A lysine on one strand of UPF0235 protein A3I40_04020, from the Parcubacteria group, offered a binder two things at once: a charged tip to pair with and a long hydrocarbon stem to lean on. Around it lay more basic residues, a pair of histidines and some hydrophobic patches, mostly on strands. The starting design was a 94-residue minibinder that met this surface with its third and fourth helices.

Target sequence: MKISVKVRTGAREEGVEEIDDNSFLVRVKAEPIDDKANKALLRVLARYFQVTPSVIKIIHGRSSKHKLIDVPLDNGQL

Starting binder: SRRRRYFFRRRRRNRNREDLEDIRAIIRSLIREARNARNPRDRRRIYEIYQDAWNYIEEYDEEADADDDGDDDEEDAITIRLFALLQRLYQYLQ

In silico complex, binder last:
């Protein structure tokens, strides 16, 4: 499953908000745009989708707050 | 077309939500073209317009984030949906 994500860094609380089908706003506490922010993003998404972080792939926009992400849900949501 | 590319390269200090609606229509039209584009020249043209649109919306979104108002959620929803359309377009250009 491919999802579109906007990441807000430096947030007071972490969470995932579904804006539209397969479109999400994700808040993370980590500071912007480095390995820490991407790592926090994957952790928060993994918890939300109930998968391990290592299976989530950032396909496009790795250095952008707007990312295309692949979440393999065939085992986790069927 | 070149007119779609000119639209995005025309930068304004006055950001306008009506521009975002025009951009949505342009992206949806490009998605229809990309589904059937087999010619490398046409695909390159569409990809260049995609890059211009990405940059325009990202700049709009950065100016909105710098504005410390309190209505960020509505602007986030608009730009998130536009980026979802752009990423759908990107998938056809792979």
């Amino acid at each position: 499953m491919k999802i579109s994500v906007k990441v807000r860094t430096g947030a007071r609380e972490e969470g995932v908000e579904e804006i539209d089908d397969n479109s999400f706003l994700v808040r993370v506490k980590a500071e912007p745009i480095d390995d820490k922010a991407n790592k926090a993003l994957l952790r928060v998404l993994a918890r939300y989708f109930q998968v391990t972080p290592s299976v989530i792939k950032i396909i496009h926009g790795r250095s952008s707050k707007h990312k295309l992400i692949d979440v393999p849900l065939d085992n986790g949501q069927l | 077309s070149r007119r779609r590319r000119y639209f995005f390269r025309r930068r304004r200090r006055n950001r306008n939500r009506e521009d975002l609606e025009d951009i949505r229509a342009i992206i949806r039209s490009l998605i229809r073209e990309a589904r059937n584009a087999r010619n490398p020249r046409d695909r390159r043209r569409i990809y260049e317009i995609y890059q211009d649109a990405w940059n325009y919306i990202e700049e709009y979104d950065e100016e909105a984030d710098a504005d410390d108002d309190g209505d960020d959620d509505e602007e986030d929803a608009i730009t998130i949906r536009l980026f979802a359309l752009l990423q759908r377009l990107y998938q056809y250009l792979q």

That lysine was the target's K6, and its neighbors included R8, H60, K65 and H66. Each variant below was made from the best design so far, the baseline, and compared with it. All structures and effects came from computer prediction, and none was measured.

## Variant 1: W54H/D72W

With W54H/D72W, the binder appeared to bind about as tightly in the prediction. W54, on helix 3, had rested against the target's H60 and H66, whereas the smaller histidine found no steady partner. The binder's loop residue 72 went from grazing R8 to laying a tryptophan across K6, R8, L25 and R27. A loss and a gain may have canceled, and neither swap was kept.

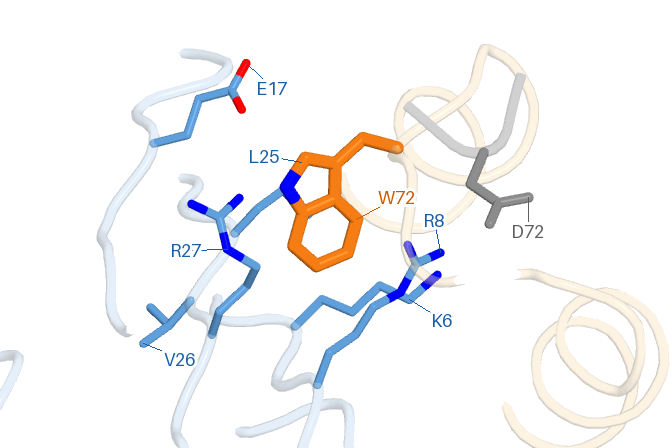
D72W near the target's K6, R8, L25 and R27, with the old side chain gray, the new one orange and target residues blue. Here and below, any dashes link polar atoms that lie close in one sampled model; the text follows the consensus of the predictions, so the two can differ.

## Variant 2: E58Q/F83L

With E58Q/F83L, predicted binding weakened, and the model could no longer place the binder reliably. E58, on helix 3, had hydrogen-bonded to the target's S64, while F83, on helix 4, had sat against H66. The swaps removed a charge and an aromatic ring together, so this variant could not separate their effects.

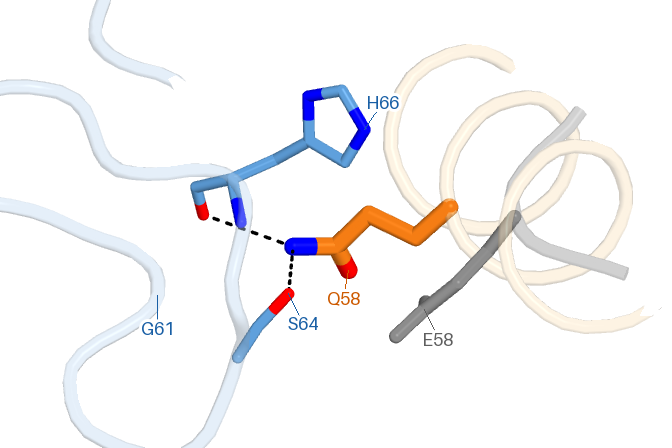
E58Q beside the target's G61, S64 and H66.

## Variant 3: D61T/F83R

D61T/F83R brought a predicted loss in complex formation, with no trustworthy binding arrangement. The binder's D61 had formed a salt bridge with K6 and a hydrogen bond with H66. Threonine cannot form that salt bridge, and arginine at 83 added positive charge facing an already basic surface. Either could have hurt, and the baseline stayed.

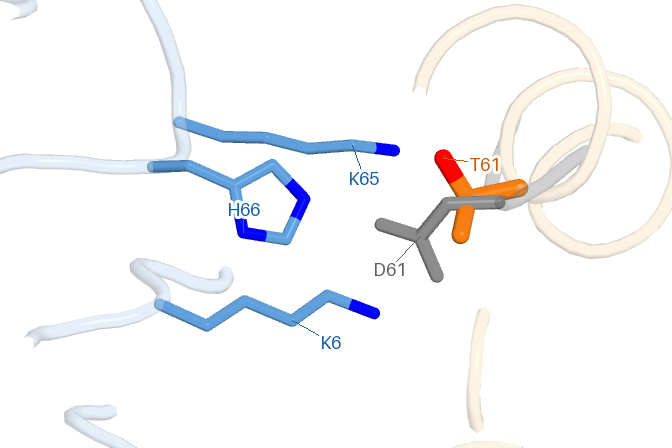
D61T, laid onto the earlier design's pose, with the target's K6, K65 and H66.

## Variant 4: F83L

With F83L alone, the binder was predicted to bind less tightly, and its position again became uncertain. Leucine is hydrophobic but lacks the flat ring that phenylalanine had set against the target's H66, so ring shape probably mattered. This swap could also have been enough to explain variant 2.

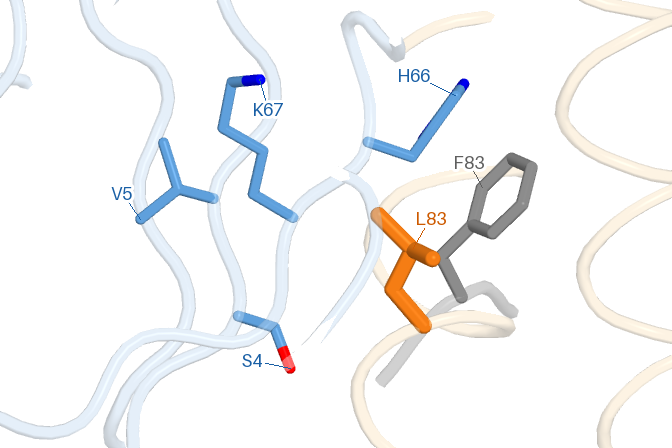
F83L among the target's S4, V5, H66 and K67.

## Variant 5: D61Q/D72E

With D61Q/D72E, modelled binding weakened, leaving no dependable picture of the complex. D72E kept the charge of a loop residue that had only brushed the target's R8. D61Q neutralized the acid that had linked K6 and H66, making it the likelier cause, though it was not tested alone.

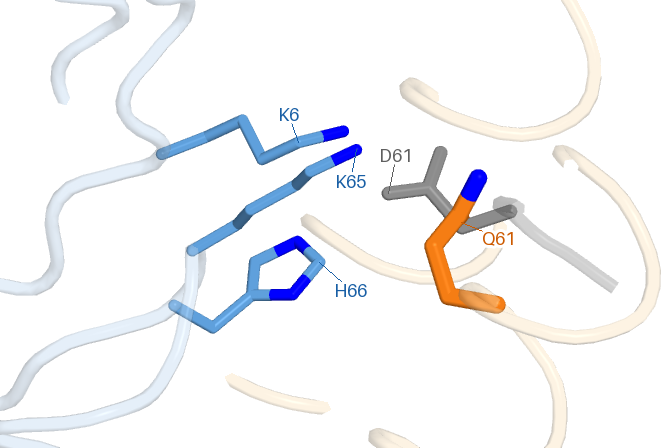
D61Q with the target's K6, K65 and H66.

## Variant 6: W54N/F83H

W54N/F83H meant a computed loss in complex formation, and the binder had no convincing placement. Both original rings had touched the target's H66, with W54 also covering H60. Asparagine is much smaller than tryptophan, and histidine, though aromatic, is more polar than phenylalanine. Together they presumably offered the target's histidines a poorer surface.

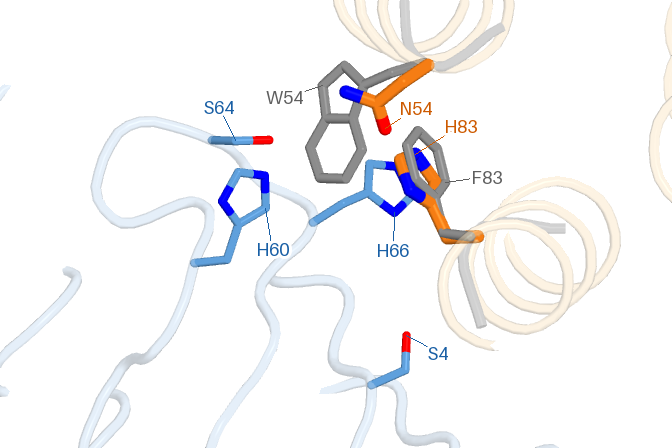
F83H and W54N around the target's H60, S64 and H66.

## Variant 7: I80M

With I80M, the binder was expected to bind about as tightly as before. On helix 4, I80 had nestled against the target's K6, I19 and S23. Methionine kept those contacts and reached F24 too. The spot seemed to accept either hydrophobic shape, but the extra reach earned nothing clear, and isoleucine stayed.

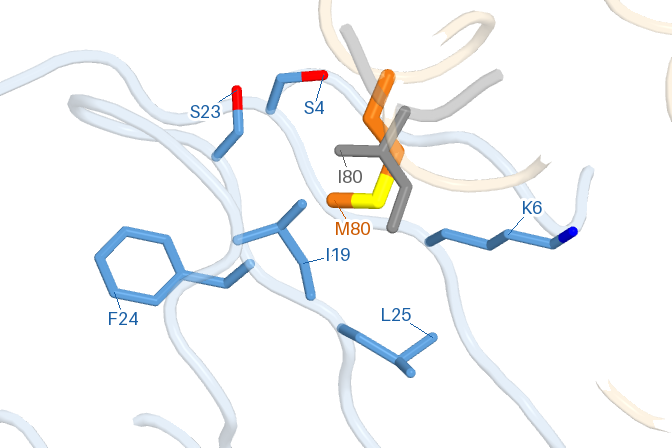
I80M among the target's K6, I19, S23 and F24.

## Variant 8: D61Q/Y90H

With D61Q/Y90H, predicted binding weakened and the docking became unreliable. Y90, on helix 4, had made only glancing contact with the target's H60, whereas D61 had engaged K6 and H66 directly. Every replacement of D61 had now accompanied a loss, which suggested a need for its charge, although another swap was always present. The starting design remained the baseline.

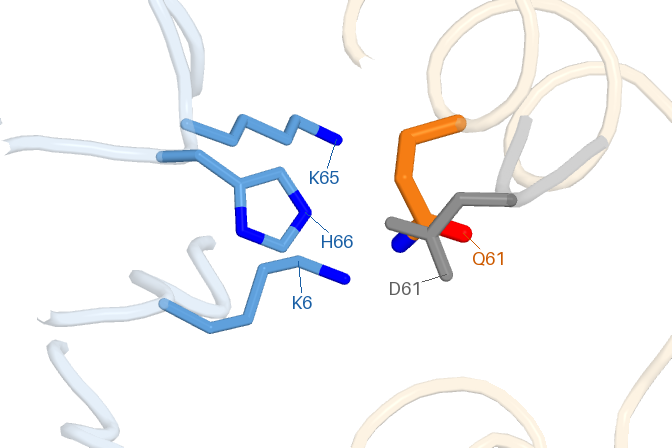
D61Q facing the target's K6, K65 and H66.

## Variant 9: Q87L/Y92L

Q87L/Y92L gave a predicted gain in complex formation and became the new baseline. On helix 4, Q87 had lain against the target's S4 and L68. Leucine contacted K2, I3 and L68 instead, and the binder's W54 now reached L68 as well. A nonpolar side chain plausibly suited this greasy patch better than an amide. Position 92 had no steady target contact before or after, though an indirect contribution could not be excluded.

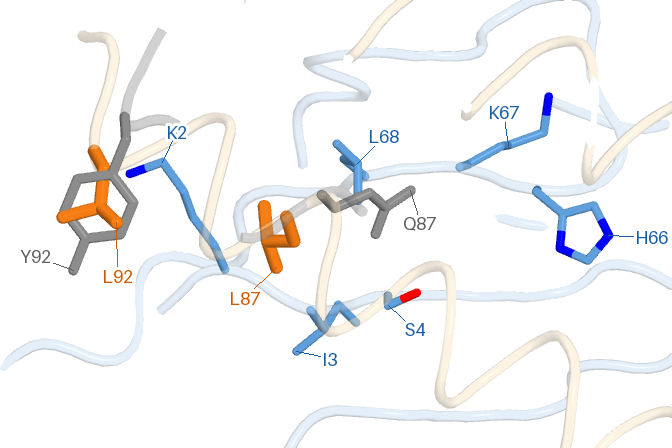
Q87L and Y92L, with the target's K2, I3, S4 and L68.

## Variant 10: D73T/A84G

With D73T/A84G, the binder appeared to bind more tightly in the model, and both swaps were kept. At position 73 on helix 4, a salt bridge to the target's R27 became a hydrogen bond. Position 84 only skimmed S4 and S23 in either form, while the binder's L87 picked up S4. Dropping a methyl group may have let the helix settle closer, but the contacts did not clearly explain the gain.

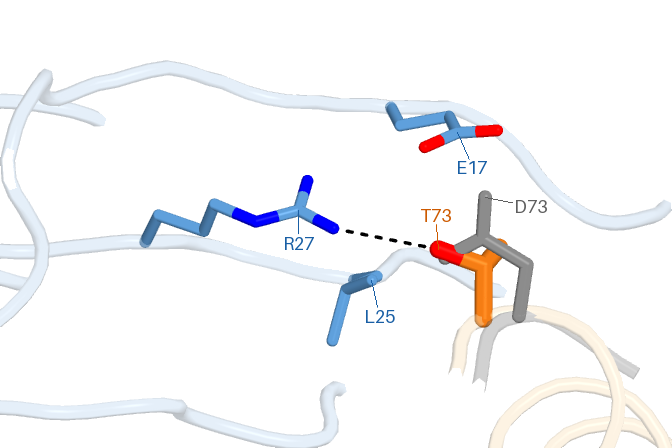
D73T near the target's E17, L25 and R27.

## Variant 11: E58M/L87I

With E58M/L87I, computed binding weakened sharply. Methionine still touched the target's S64 but gave up the hydrogen bond to it. Isoleucine, which branches closer to the backbone than leucine, held S4 and L68 but lost K2 and I3. New contacts between the binder's D61 and the target's K65 did not compensate. Either swap could have driven the drop, and both were discarded.

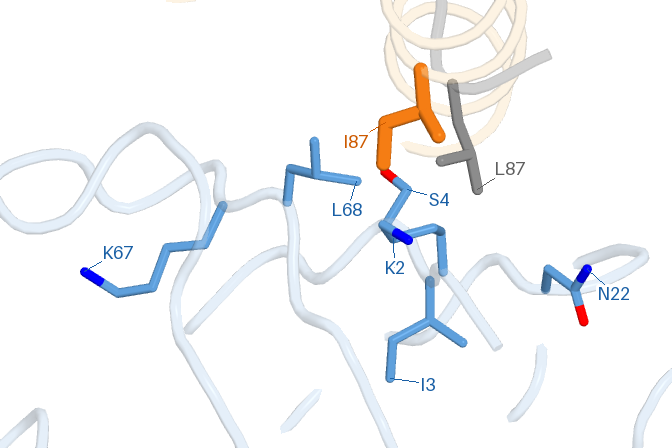
L87I with the target's K2, I3, S4 and L68.

## Variant 12: W54N/L87E

W54N/L87E caused a large predicted loss in complex formation, with no credible docked structure. In the baseline, W54 spanned the target's H60, H66, K67 and L68, and L87 covered K2, I3, S4 and L68. A small amide and a charged acid probably left the patch around L68 without hydrophobic cover from either helix.

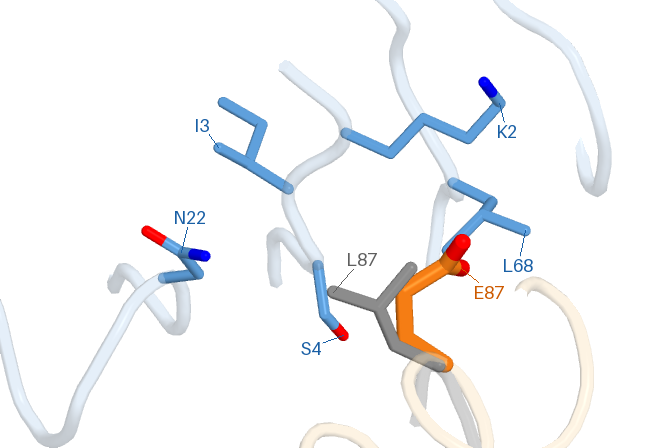
L87E, laid onto the earlier design's pose, with the target's K2, I3, S4 and L68.

## Variant 13: D76E

With D76E, the binder was predicted to bind more tightly, and the swap joined the baseline. Both acids on helix 4 leaned on the target's K6 and formed salt bridges with K6 and R8. Elsewhere, the binder's R81 gained packing against D20, while D61 lost some against H66. With the same partners at 76, the benefit may have come from glutamate's longer reach or its greater comfort in a helix.

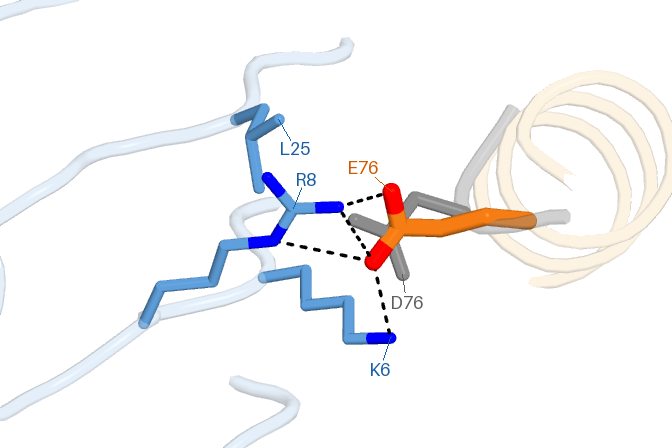
D76E beside the target's K6, R8 and L25.

## Variant 14: W54F/D65S

With W54F/D65S, modelled binding weakened. Phenylalanine kept only H66 from the broad target patch that tryptophan had covered. Also on helix 3, serine gave up D65's salt bridges to K6 and K65 and hardly reached the latter. The binder's Y90 came to rest on H60, but that apparently could not offset the combined loss of surface and charge. The baseline stayed.

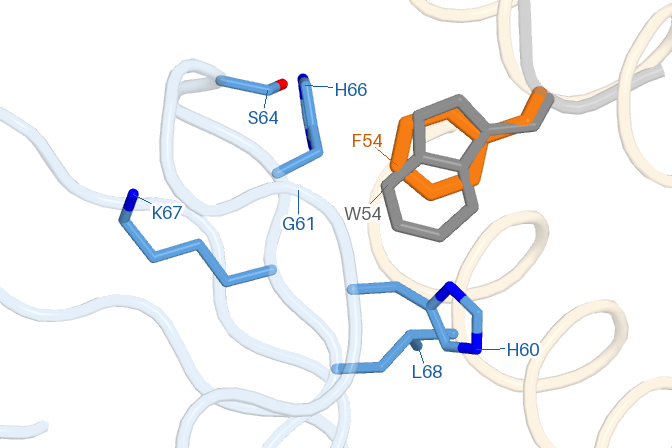
W54F with the target's H60, H66, K67 and L68.

## Variant 15: Q91E

Q91E made little difference to predicted complex formation and was not kept. Both side chains lay against the target's K2 from helix 4, and glutamate formed no salt bridge with it. Simply placing an acid near a lysine did not seem to be enough.

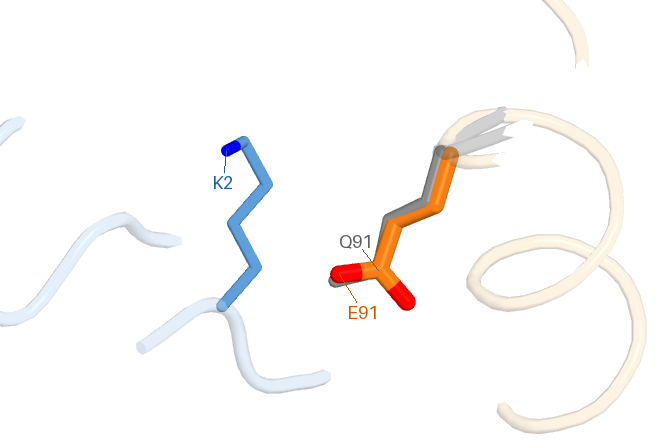
Q91E next to the target's K2.

## Variant 16: E76M

With E76M, the binder was expected to bind less tightly, so glutamate stayed. Methionine still leaned on the target's K6 and added L25, and the binder's D61 regained its packing on H66, but the salt bridges to K6 and R8 disappeared. Since the two side chains are similar in length, charge was probably what this position needed most.

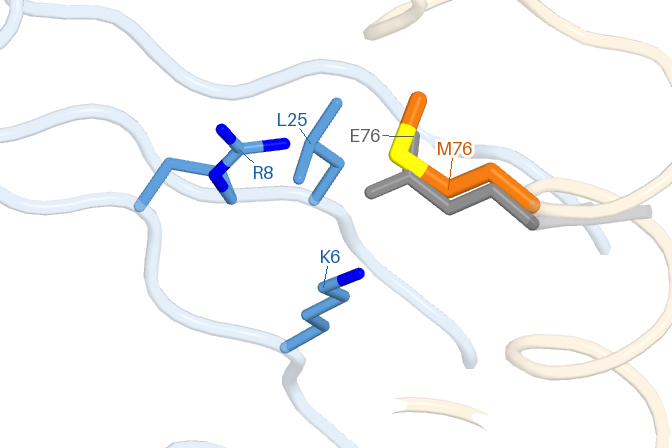
E76M with the target's K6, R8 and L25.

## Variant 17: Y50F

With Y50F, predicted binding improved, and the swap was kept. On helix 3, tyrosine had both pressed against the target's H60 and hydrogen-bonded to it. Phenylalanine retained only the ring contact. The hydroxyl may have cost more in lost interactions with water than its bond repaid, though the contacts alone could not show this.

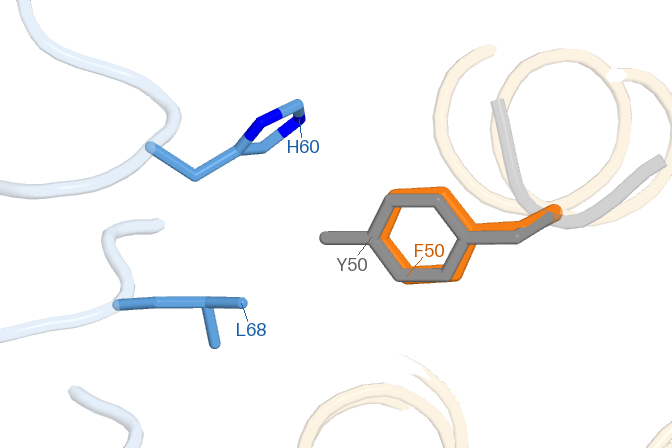
Y50F near the target's H60 and L68.

## What this target wants

The best design overall carried Y50F/D73T/D76E/A84G/Q87L/Y92L. It was predicted to bind far better than the start, with a confidently modelled interface.

Final binder: SRRRRYFFRRRRRNRNREDLEDIRAIIRSLIREARNARNPRDRRRIYEIFQDAWNYIEEYDEEADADDDGDDTEEEAITIRLFGLLLRLYQLLQ

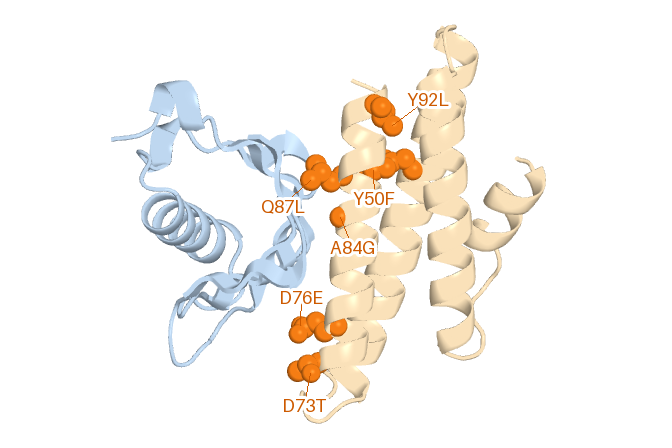
The whole final complex, with the target pale blue, the binder pale orange and side chains that differ from the start as orange spheres.

The predictions favored acids facing the target's K6, R8 and K65. The clearest case was binder position 76, where glutamate beat both aspartate and methionine. D61 and D65 also looked worth keeping, as did E58 with its hydrogen bond to S64, although these were only changed alongside other residues. The binder's R81 supplied the opposite charge for the target's D20.

Against the target's H60 and H66, the predictions favored aromatic rings: phenylalanine at binder positions 50 and 83, and probably tryptophan at 54. Leucine at 87 appeared to suit the patch around I3 and L68, with Y90 alongside on I59 and L68. Position 80 accepted isoleucine or methionine, and 91 accepted glutamine or glutamate.

The computed results argued against replacing the ring at 83 or removing the charge at 76. More tentatively, they warned against neutralizing 61, shrinking 54 without making up the contact elsewhere, and putting isoleucine or an acid at 87.